Q: The target is uroporphyrinogen-III synthase from Gammaproteobacteria: MNVMLTRPALQVEKLQDMVVKSGNNPLFFPTLKLHPIDIKLEKNHYDVIIFISANAVEYGLKILKNISYQQVLAVGSATAKKLSENNIIINDFPKNKASSEALLELDSVTQLNDKTILIFRGKGGRETLKQGLIKQGNQVEYVEVYERVCCDISHLHCQSLDKFLLSREGVISITSIDNMKSLIKIVNQINHIDKLKNYLLVVLSERIKIYVNSIEFDKVLVTPNTSNNGIISVLMNLNTLDKPVKYS

The starting design is a 92-residue minibinder: DLRKRLKDAIRDMRFLTRGLLSILKESARQGENSAAHRSFMSRARSFKKRLKSIKNSTSESPESRLRQVDEIEEEFYQIIPEMGAERRRRRQ

Structure prediction before any mutation:
């Protein structure tokens, strides 16, 4: 069965191997790339700076040079490593899990009160960290230093789409709403998105399923988890059962 | 770190094995009762037992235990294509 993989190539190599081993055929169709956002802050001082991704560090360095601060926190070890590589002193980060919830549970974070806090992130995302810090009595701002934008169309997109459409059977992996929006843009420039509406979408969350249903993609399965193993579980289901088991 | 790799490998293979067993049980509920299906079920149950033994081992090195998990993984990925081929034969 053809499996259209929509993640960037560097993130898909392991999944590609697992798809081949499961007796399926991977086709690459990357949809998103990172693009820096140039933004100016109204304030030049914050008590606490928080980075929630390694990309936020990379794209935020220019802005960080123009402000003063007392503390730097990272969401996890990968972000902390990126900060250290850029000679930025890190005051704390969660050692076991990289999440907003884990960051909010740190002793150094639970003690923050009446502080001005700037969170470096990509465009969009969850409000969990900001809301938790505001609940503790802090003033919290985001600075969005990068965004995900639609990939440039390449010969790979044309080849992958043509090969995918040669079979009546196929699966399209969708990892976010922005991934799906970009897929639509790219496909409509080289063909017509309606040709994909008879194929199965495999999505990482119920939120994505609701979105794709709203735009007339009715054949959708949600993975049991967000990992590569979740996608393999769906492929096992499709290869084995006449009626796929729904995951909760 | 090798101990972390082993812990993650066991967790991942236990997840996949539970998924395989769930699919095979549902196939049986949908009417599948072939000798091939019984063989797939037996092999999947063997993975579950072997993974539990690897997790609980106190006498084997992390390297030996990781090699055993890798062997289970190879066997697991042999089953998936076999199940697909058996389904196609049954539809003839």
């Amino acid at each position: 069965m053809n499996v259209m993989l929509t993640r960037p190539a560097l993130q898909v190599e392991k999944l590609q191997d697992m798809v081949v081993k499961s007796g399926n055929n991977p086709l690459f169709f990357p949809t998103l790339k990172l693009h820096p956002i140039d933004i100016k802050l109204e304030k030049n001082h914050y008590d606490v700076i928080i980075f929630i991704s390694a990309n936020a560090v990379e794209y935020g360095l220019k802005i960080l040079k123009n402000i003063s601060y007392q503390q730097v926190l990272a969401v996890g070890s990968a972000t902390a490593k990126k900060l250290s590589e850029n000679n930025i002193i890190i005051n704390d980060f969660p050692k076991n899990k990289a999440s907003s919830e884990a960051l909010l549970e740190l002793d150094s974070v639970t003690q923050l009160n009446d502080k001005t806090i700037l969170i470096f992130r990509g465009k969009g995302g969850r409000e969990t960290l900001k809301q938790g810090l505001i609940k503790q009595g802090n003033q919290v701002e985001y600075v969005e230093v990068y965004e995900r934008v639609c990939c440039d169309i390449s010969h790979l997109h044309c080849q992958s789409l043509d090969k995918f459409l040669l079979s009546r059977e196929g699966v399209i992996s969708i990892t976010s709403i922005d991934n799906m929006k970009s897929l639509i843009k790219i496909v409509n420039q080289i063909n017509h998105i309606d040709k994909l509406k008879n194929y199965l979408l495999v999505v990482l969350s119920e939120r994505i399923k609701i979105y794709v249903n709203s735009i007339e993609f009715d054949k959708v399965l949600v993975t049991p988890n967000t990992s590569n193993n979740g996608i393999i579980s769906v492929l096992m289901n499709l290869n084995t059962l006449d009626k796929p088991v729904k995951y909760s | 770190d090798l101990r972390k790799r082993l812990k993650d490998a066991i967790r991942d293979m236990r997840f996949l094995t539970r998924g395989l067993l769930s699919i095979l049980k549902e196939s049986a509920r949908q009417g599948e009762n072939s000798a091939a299906h019984r063989s797939f079920m037996s092999r999947a149950r063997s993975f579950k037992k072997r993974l539990k033994s690897i997790k609980n081992s106190t006498s084997e090195s992390p390297e030996s235990r990781l090699r055993q998990v890798d062997e289970i993984e190879e066997e697991f990925y042999q089953i998936i294509p076999e199940m697909g081929a058996e389904r196609r034969r049954r539809r003839q």

Where do they meet?

A: Binder helices 1 and 3 lie against a mostly helical site, including target Lys21, Ser22 and the stretch from Pro224 to Val245. Binder Leu20, Ile23, Phe76 and Ile80 surround target Met236. All structures and outcomes here are computed, not measured. Each candidate makes substitutions in the template, the best binder so far.

Q: How does lysine in place of Leu16, with glutamine in place of Glu26, rate?

A: It is predicted to hurt badly. In the template, Leu16 rests on target Asn229 and Ile232, and Glu26 on target Leu241 and Val245. The candidate cannot be placed reliably, perhaps because lysine brings a charge into a packed spot.

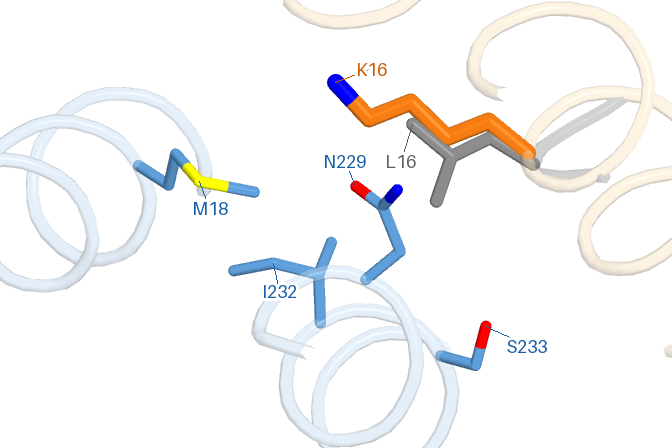
Lysine (orange) in place of Leu16 (gray), overlaid on the template's pose, with target Met18, Asn229, Ile232 and Ser233 in blue. Throughout, dashed lines are the polar contacts of just the one model drawn; a bond that most other predictions lack is treated as absent in the text.

Q: With valine in place of Gly19 and glutamine in place of Pro81, is binding stronger or weaker?

A: Stronger, by prediction, and this becomes the template. Gly19 only grazes target Met236, whereas valine packs against it and target Ser233, plausibly filling a gap. Gln81 gives up proline's contact with target Ser22 and just brushes target Lys21. Neither substitution can take sole credit.

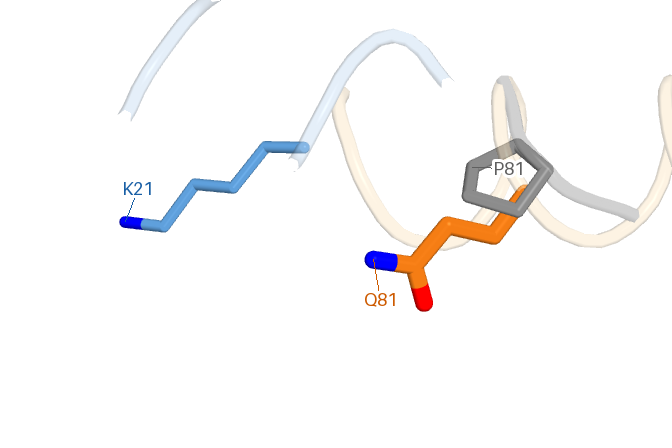
Glutamine in place of Pro81 near target Lys21, with the old binder overlaid on the new pose.

Q: Which way do glutamine in place of Tyr77 and serine in place of Met83 push binding?

A: Downward, in the model. Gln77 trades packing against target Lys21 for hydrogen bonds to the target backbone at Val20 and Lys21. Ser83 scarcely reaches target Thr240, where methionine rests, and the binder shifts. The larger side chains may help seat helix 3.

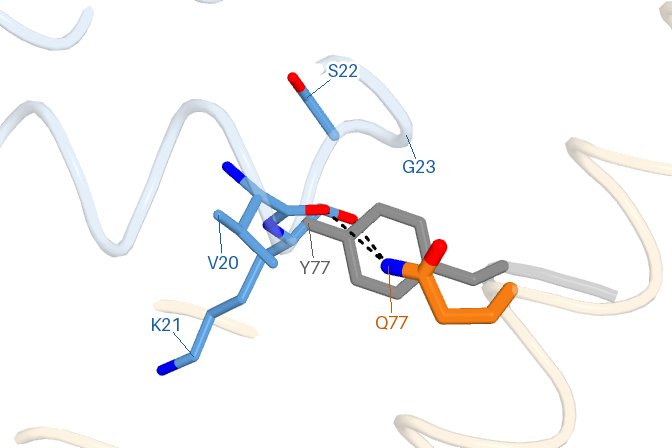
Glutamine in place of Tyr77 near target Val20 and Lys21, in the new pose.

Q: Imagine the template with lysine in place of Leu16 and alanine in place of Val19. How does affinity compare?

A: Predicted affinity is much lower. Leu16's contact with target Asn229 and Val19's with target Ser233 and Met236 disappear. The binder sits differently, both new residues merely skimming target Leu10. Both candidates carrying Lys16 fare poorly, though neither isolates it.

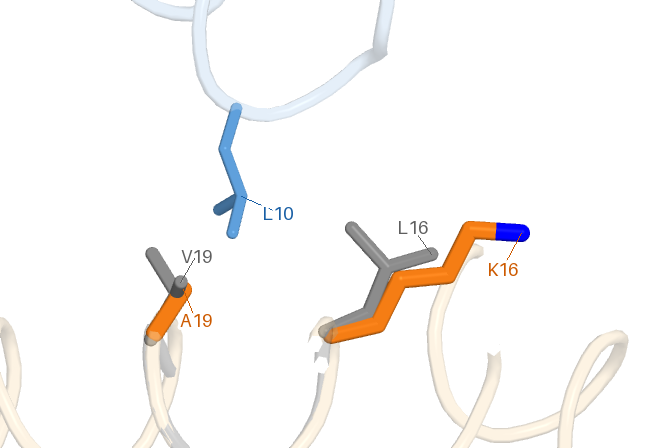
Lysine and alanine in place of Leu16 and Val19 near target Leu10, in the new pose.

Q: Do leucines in place of Phe15 and Ile80 leave affinity intact?

A: No, computed affinity drops. Leu15 keeps target Pro224 and Ser233 but loses target Asn229, while Leu80 still meets target Ser22 and Met236. The binder shifts, possibly because leucine covers less surface than the flat ring.

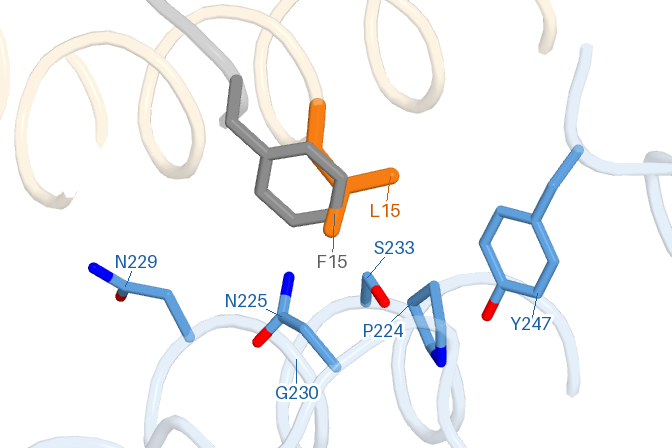
Leucine in place of Phe15 near target Pro224, Asn229 and Ser233.

Q: Does proline in place of Gln81, with glutamine in place of Arg87, help or hurt?

A: It hurts predicted binding. Either residue at binder position 81 only grazes target Lys21. Gln87 rests on target Thr240 but lacks arginine's hydrogen bond to the backbone of target Asn239. That loss could matter, as could proline's tendency to disturb helices.

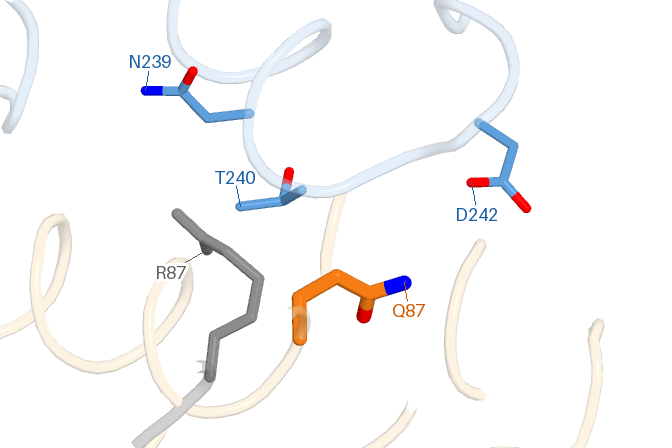
Glutamine in place of Arg87 near target Asn239, Thr240 and Asp242.

Q: Would glutamine in place of Lys4 and methionine in place of Ile23 make a stronger or weaker binder?

A: Weaker, as modelled. Binder position 4 loses only a glancing contact with target Asn96. Met23 keeps isoleucine's partners, target Met236 and Asn237, and adds target Thr240, so the contacts do not explain the decline.

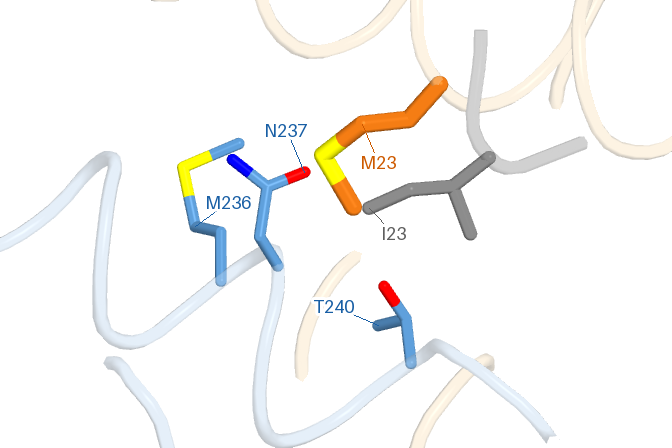
Methionine in place of Ile23 near target Met236, Asn237 and Thr240.

Q: Where do tyrosine in place of Phe15 and alanine in place of Leu16 send binding?

A: Sharply downward in the prediction, with no dependable placement. Phe15 normally covers target Pro224, Asn229 and Ser233, and Leu16 shares that asparagine. Adding a hydroxyl while shortening the neighbour may spoil this patch.

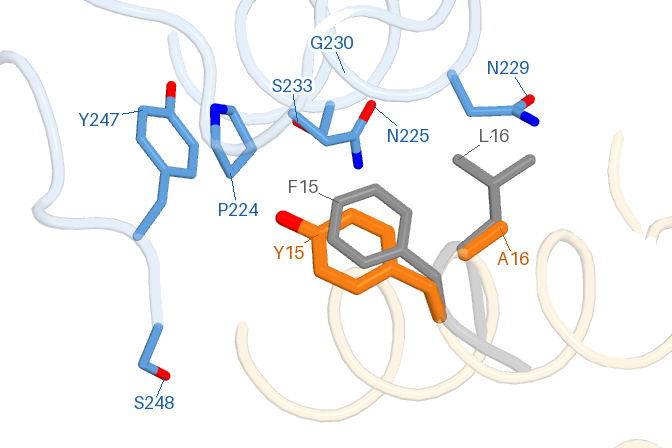
Tyrosine and alanine in place of Phe15 and Leu16, overlaid on the template's pose near target Pro224, Asn229 and Ser233.

Q: Suppose the only changes are arginines in place of Glu26 and Gln81. How does affinity compare?

A: It is predicted to be higher, and both substitutions enter the template. Glu26 hardly reaches target Leu241, whereas Arg26 hydrogen-bonds to target Asn237. Arg81 turns a faint contact with target Lys21 into packing and a backbone hydrogen bond. Arginine's reach and hydrogen-bond donors probably suit these polar edges.

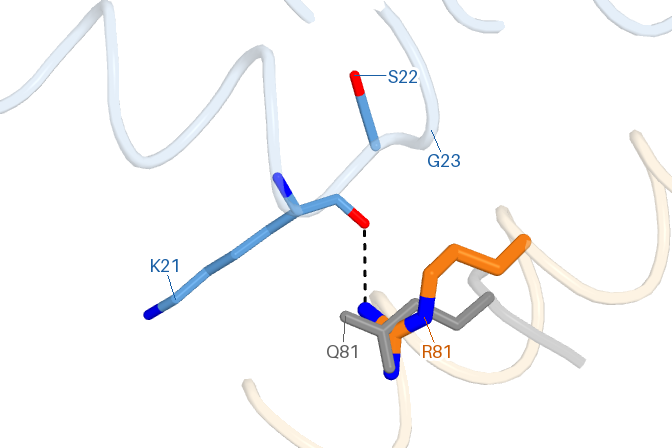
Arginine in place of Gln81 near target Lys21, Ser22 and Gly23.

Q: Is affinity preserved with glutamine in place of Arg14 and asparagine in place of Ile80?

A: No, it is expected to fall. Binder position 14 has no lasting contact either way. Ile80 spans target Ser22 and Met236, but Asn80 keeps only the serine, suggesting that a polar amide is a poor partner for methionine.

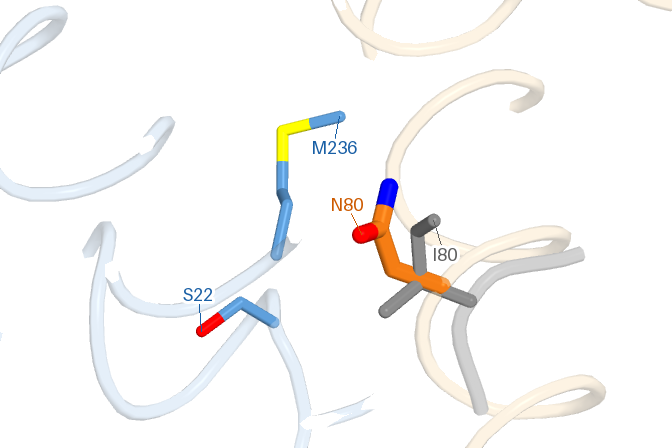
Asparagine in place of Ile80 near target Ser22 and Met236.

Q: How would you rate leucine in place of Lys4 with valine in place of Ile72?

A: Neutral, by prediction, so the template stays. Neither position holds a consistent target contact before or after, which probably explains the tolerance.

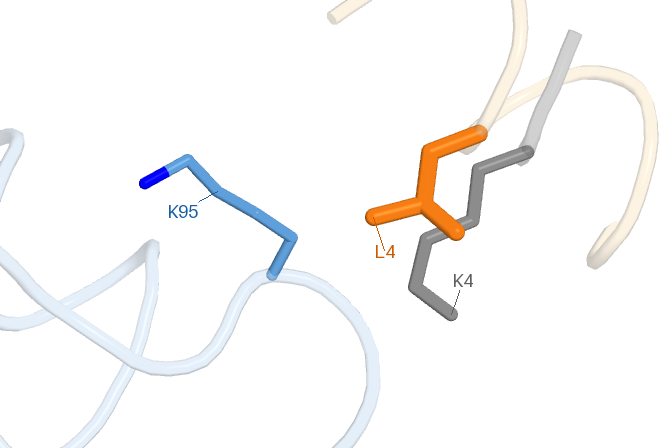
Leucine in place of Lys4, shown with target Lys95.

Q: Is binding stronger or weaker with tyrosine in place of Phe15 and glutamate in place of Met83?

A: Weaker, in the model. Tyr15 retains target Asn229 but loses target Pro224 and Ser233, and Glu83 lets go of target Thr240. A new salt bridge from binder Arg87 to target Asp242 apparently cannot make up for the lost packing.

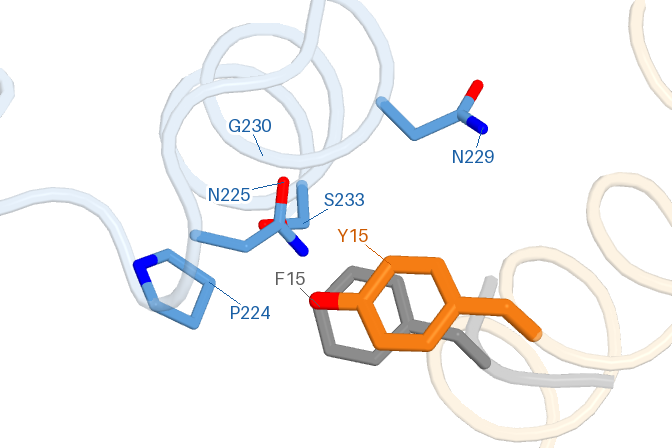
Tyrosine in place of Phe15 near target Pro224, Asn229 and Ser233.

Q: In which direction do arginine in place of Phe15 and tyrosine in place of Ile23 move binding?

A: Far downward, as computed. Arg15 holds none of the ring's contacts, and binder Val19 loses target Ser233. Tyr23 still meets target Met236, Asn237 and Thr240, so the missing phenylalanine seems the likelier cause, though tyrosine's bulk may contribute.

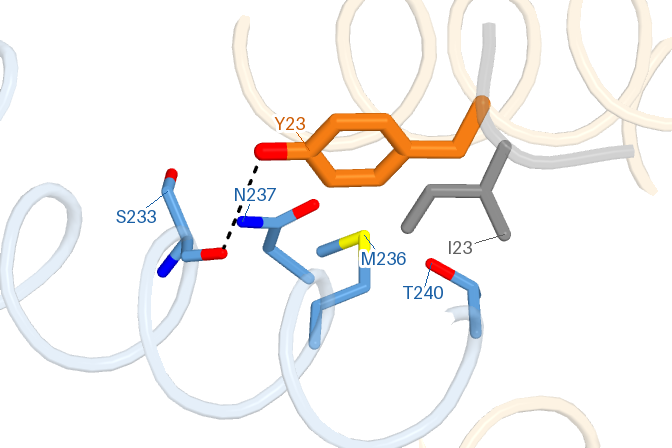
Tyrosine in place of Ile23 near target Met236, Asn237 and Thr240.

Q: Picture arginine in place of Leu20 and isoleucine in place of Arg81. How does that compare with the template?

A: Expected affinity is far lower, and no trustworthy arrangement emerges. Leu20 lies at the fringe of target Met236, where a charge may be unwelcome. Isoleucine's side chain also cannot reproduce Arg81's hydrogen bond to target Lys21.

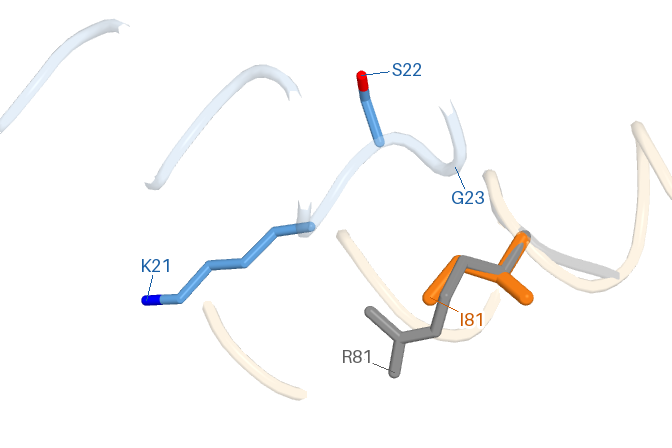
Isoleucine in place of Arg81, overlaid on the template's pose near target Lys21, Ser22 and Gly23.

Q: Does affinity hold with leucine in place of Arg87 and lysine in place of Arg91?

A: Yes, predicted affinity is about the same, and the template is kept. Leu87 exchanges hydrogen bonds to the backbone of target Leu238 and Asn239 for packing against target Asn239, Thr240 and Leu241. Lys91 loses arginine's salt bridge to target Glu169. The new packing may offset these losses.

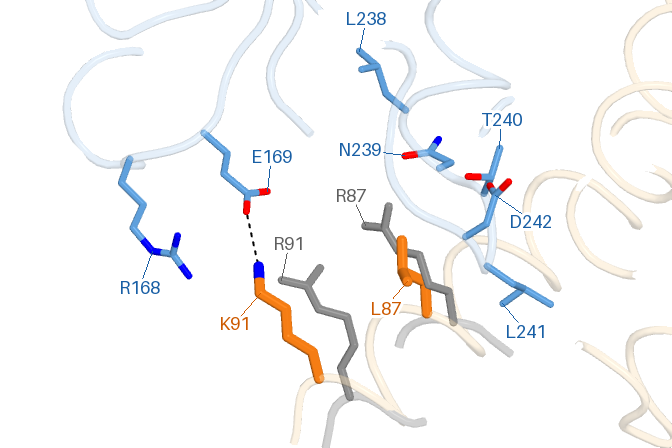
Leucine and lysine in place of Arg87 and Arg91 near target Glu169 and Leu238 through Asp242.

Q: Do tyrosine in place of Phe76 and leucine in place of Met83 help or hurt?

A: They hurt greatly in the prediction, leaving the binder's position uncertain. In the template, Phe76 leans on target Met236 and Met83 on target Thr240. A buried hydroxyl could be costly, or branched leucine may fit less well than flexible methionine.

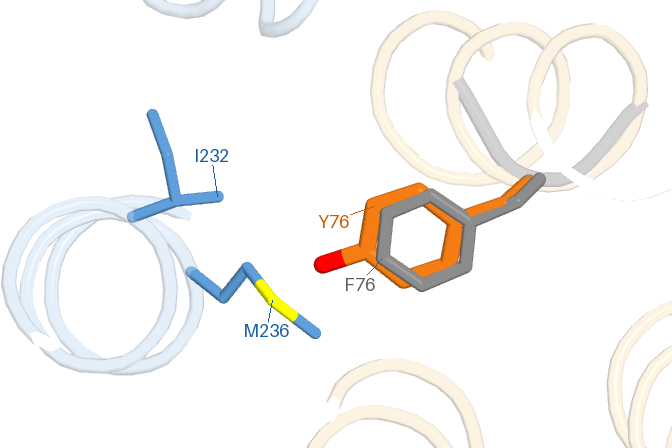
Tyrosine in place of Phe76, overlaid on the template's pose near target Ile232 and Met236.

Q: Would asparagine in place of Tyr77 and leucine in place of Arg91 strengthen or weaken binding?

A: Weaken it greatly, by prediction. Tyr77 lies against target Lys21 and Ser22, while Asn77 only skims the lysine. Leu91 cannot pair with target Glu169, and the binder shifts. Since the Lys91 candidate tolerates losing that bridge, suspicion falls on the missing ring.

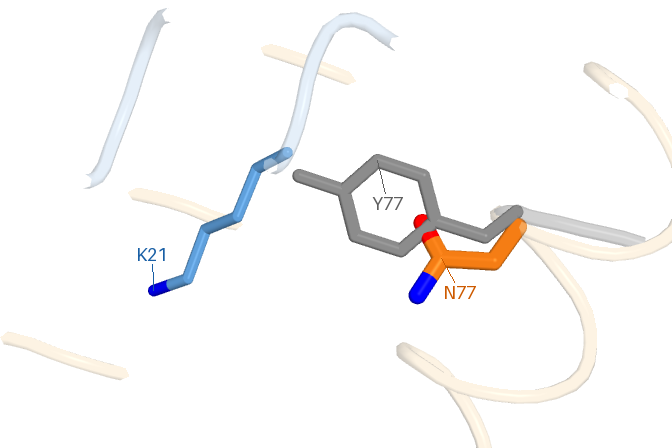
Asparagine in place of Tyr77 near target Lys21, in the new pose.

Q: Which way does binding go with leucine in place of Phe76 and methionine in place of Arg81?

A: Steeply downward, as modelled. Leu76 loses the ring's contact with target Met236. Met81 settles against target Gly23, giving up arginine's packing and hydrogen bond at target Lys21. Either loss could be responsible.

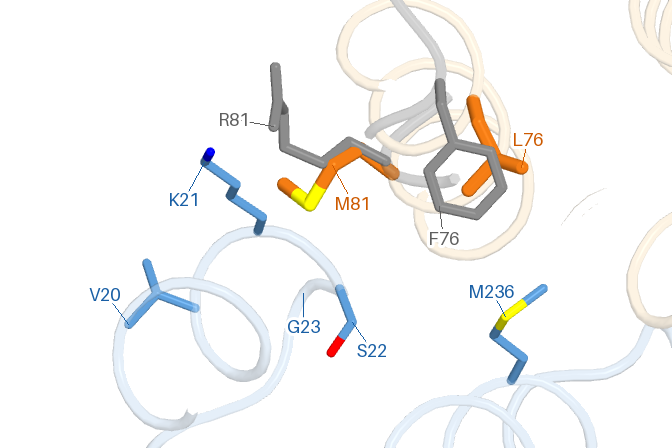
Leucine and methionine in place of Phe76 and Arg81 near target Lys21, Gly23 and Met236.

Q: Which design comes out best overall?

A: The one with valine in place of Gly19 and arginines in place of Glu26 and Pro81. It has a confidently modelled interface and is predicted to be far better than the start: DLRKRLKDAIRDMRFLTRVLLSILKRSARQGENSAAHRSFMSRARSFKKRLKSIKNSTSESPESRLRQVDEIEEEFYQIIREMGAERRRRRQ

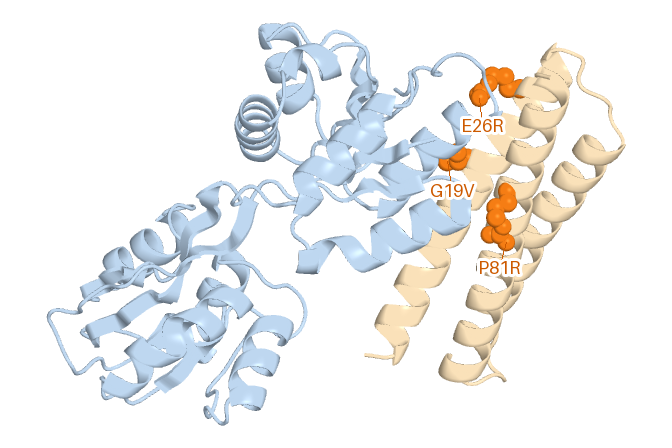
The whole final complex, with the target pale blue, the binder pale orange and its substituted Val19, Arg26 and Arg81 as orange spheres.

Q: What does this target want from a binder?

A: The predictions favor nonpolar packing around target Met236, supplied by binder Val19, Ile23, Phe76 and Ile80. Alongside, they favor Phe15 and Leu16 against target Asn229, Tyr77's ring over target Lys21 and Ser22, and Met83 on target Thr240. At the edges they favor long hydrogen-bond donors, with Arg26 reaching target Asn237 and Arg81 the backbone of target Lys21. Binder positions 4, 72, 87 and 91 tolerate some substitutions.

They disfavor charges at binder positions 15, 16, 20 and 83, a polar residue at 80, smaller replacements for the rings at 15, 76 and 77, and added hydroxyls at 15 and 76. Because the substitutions come in pairs, each single-position preference remains an inference.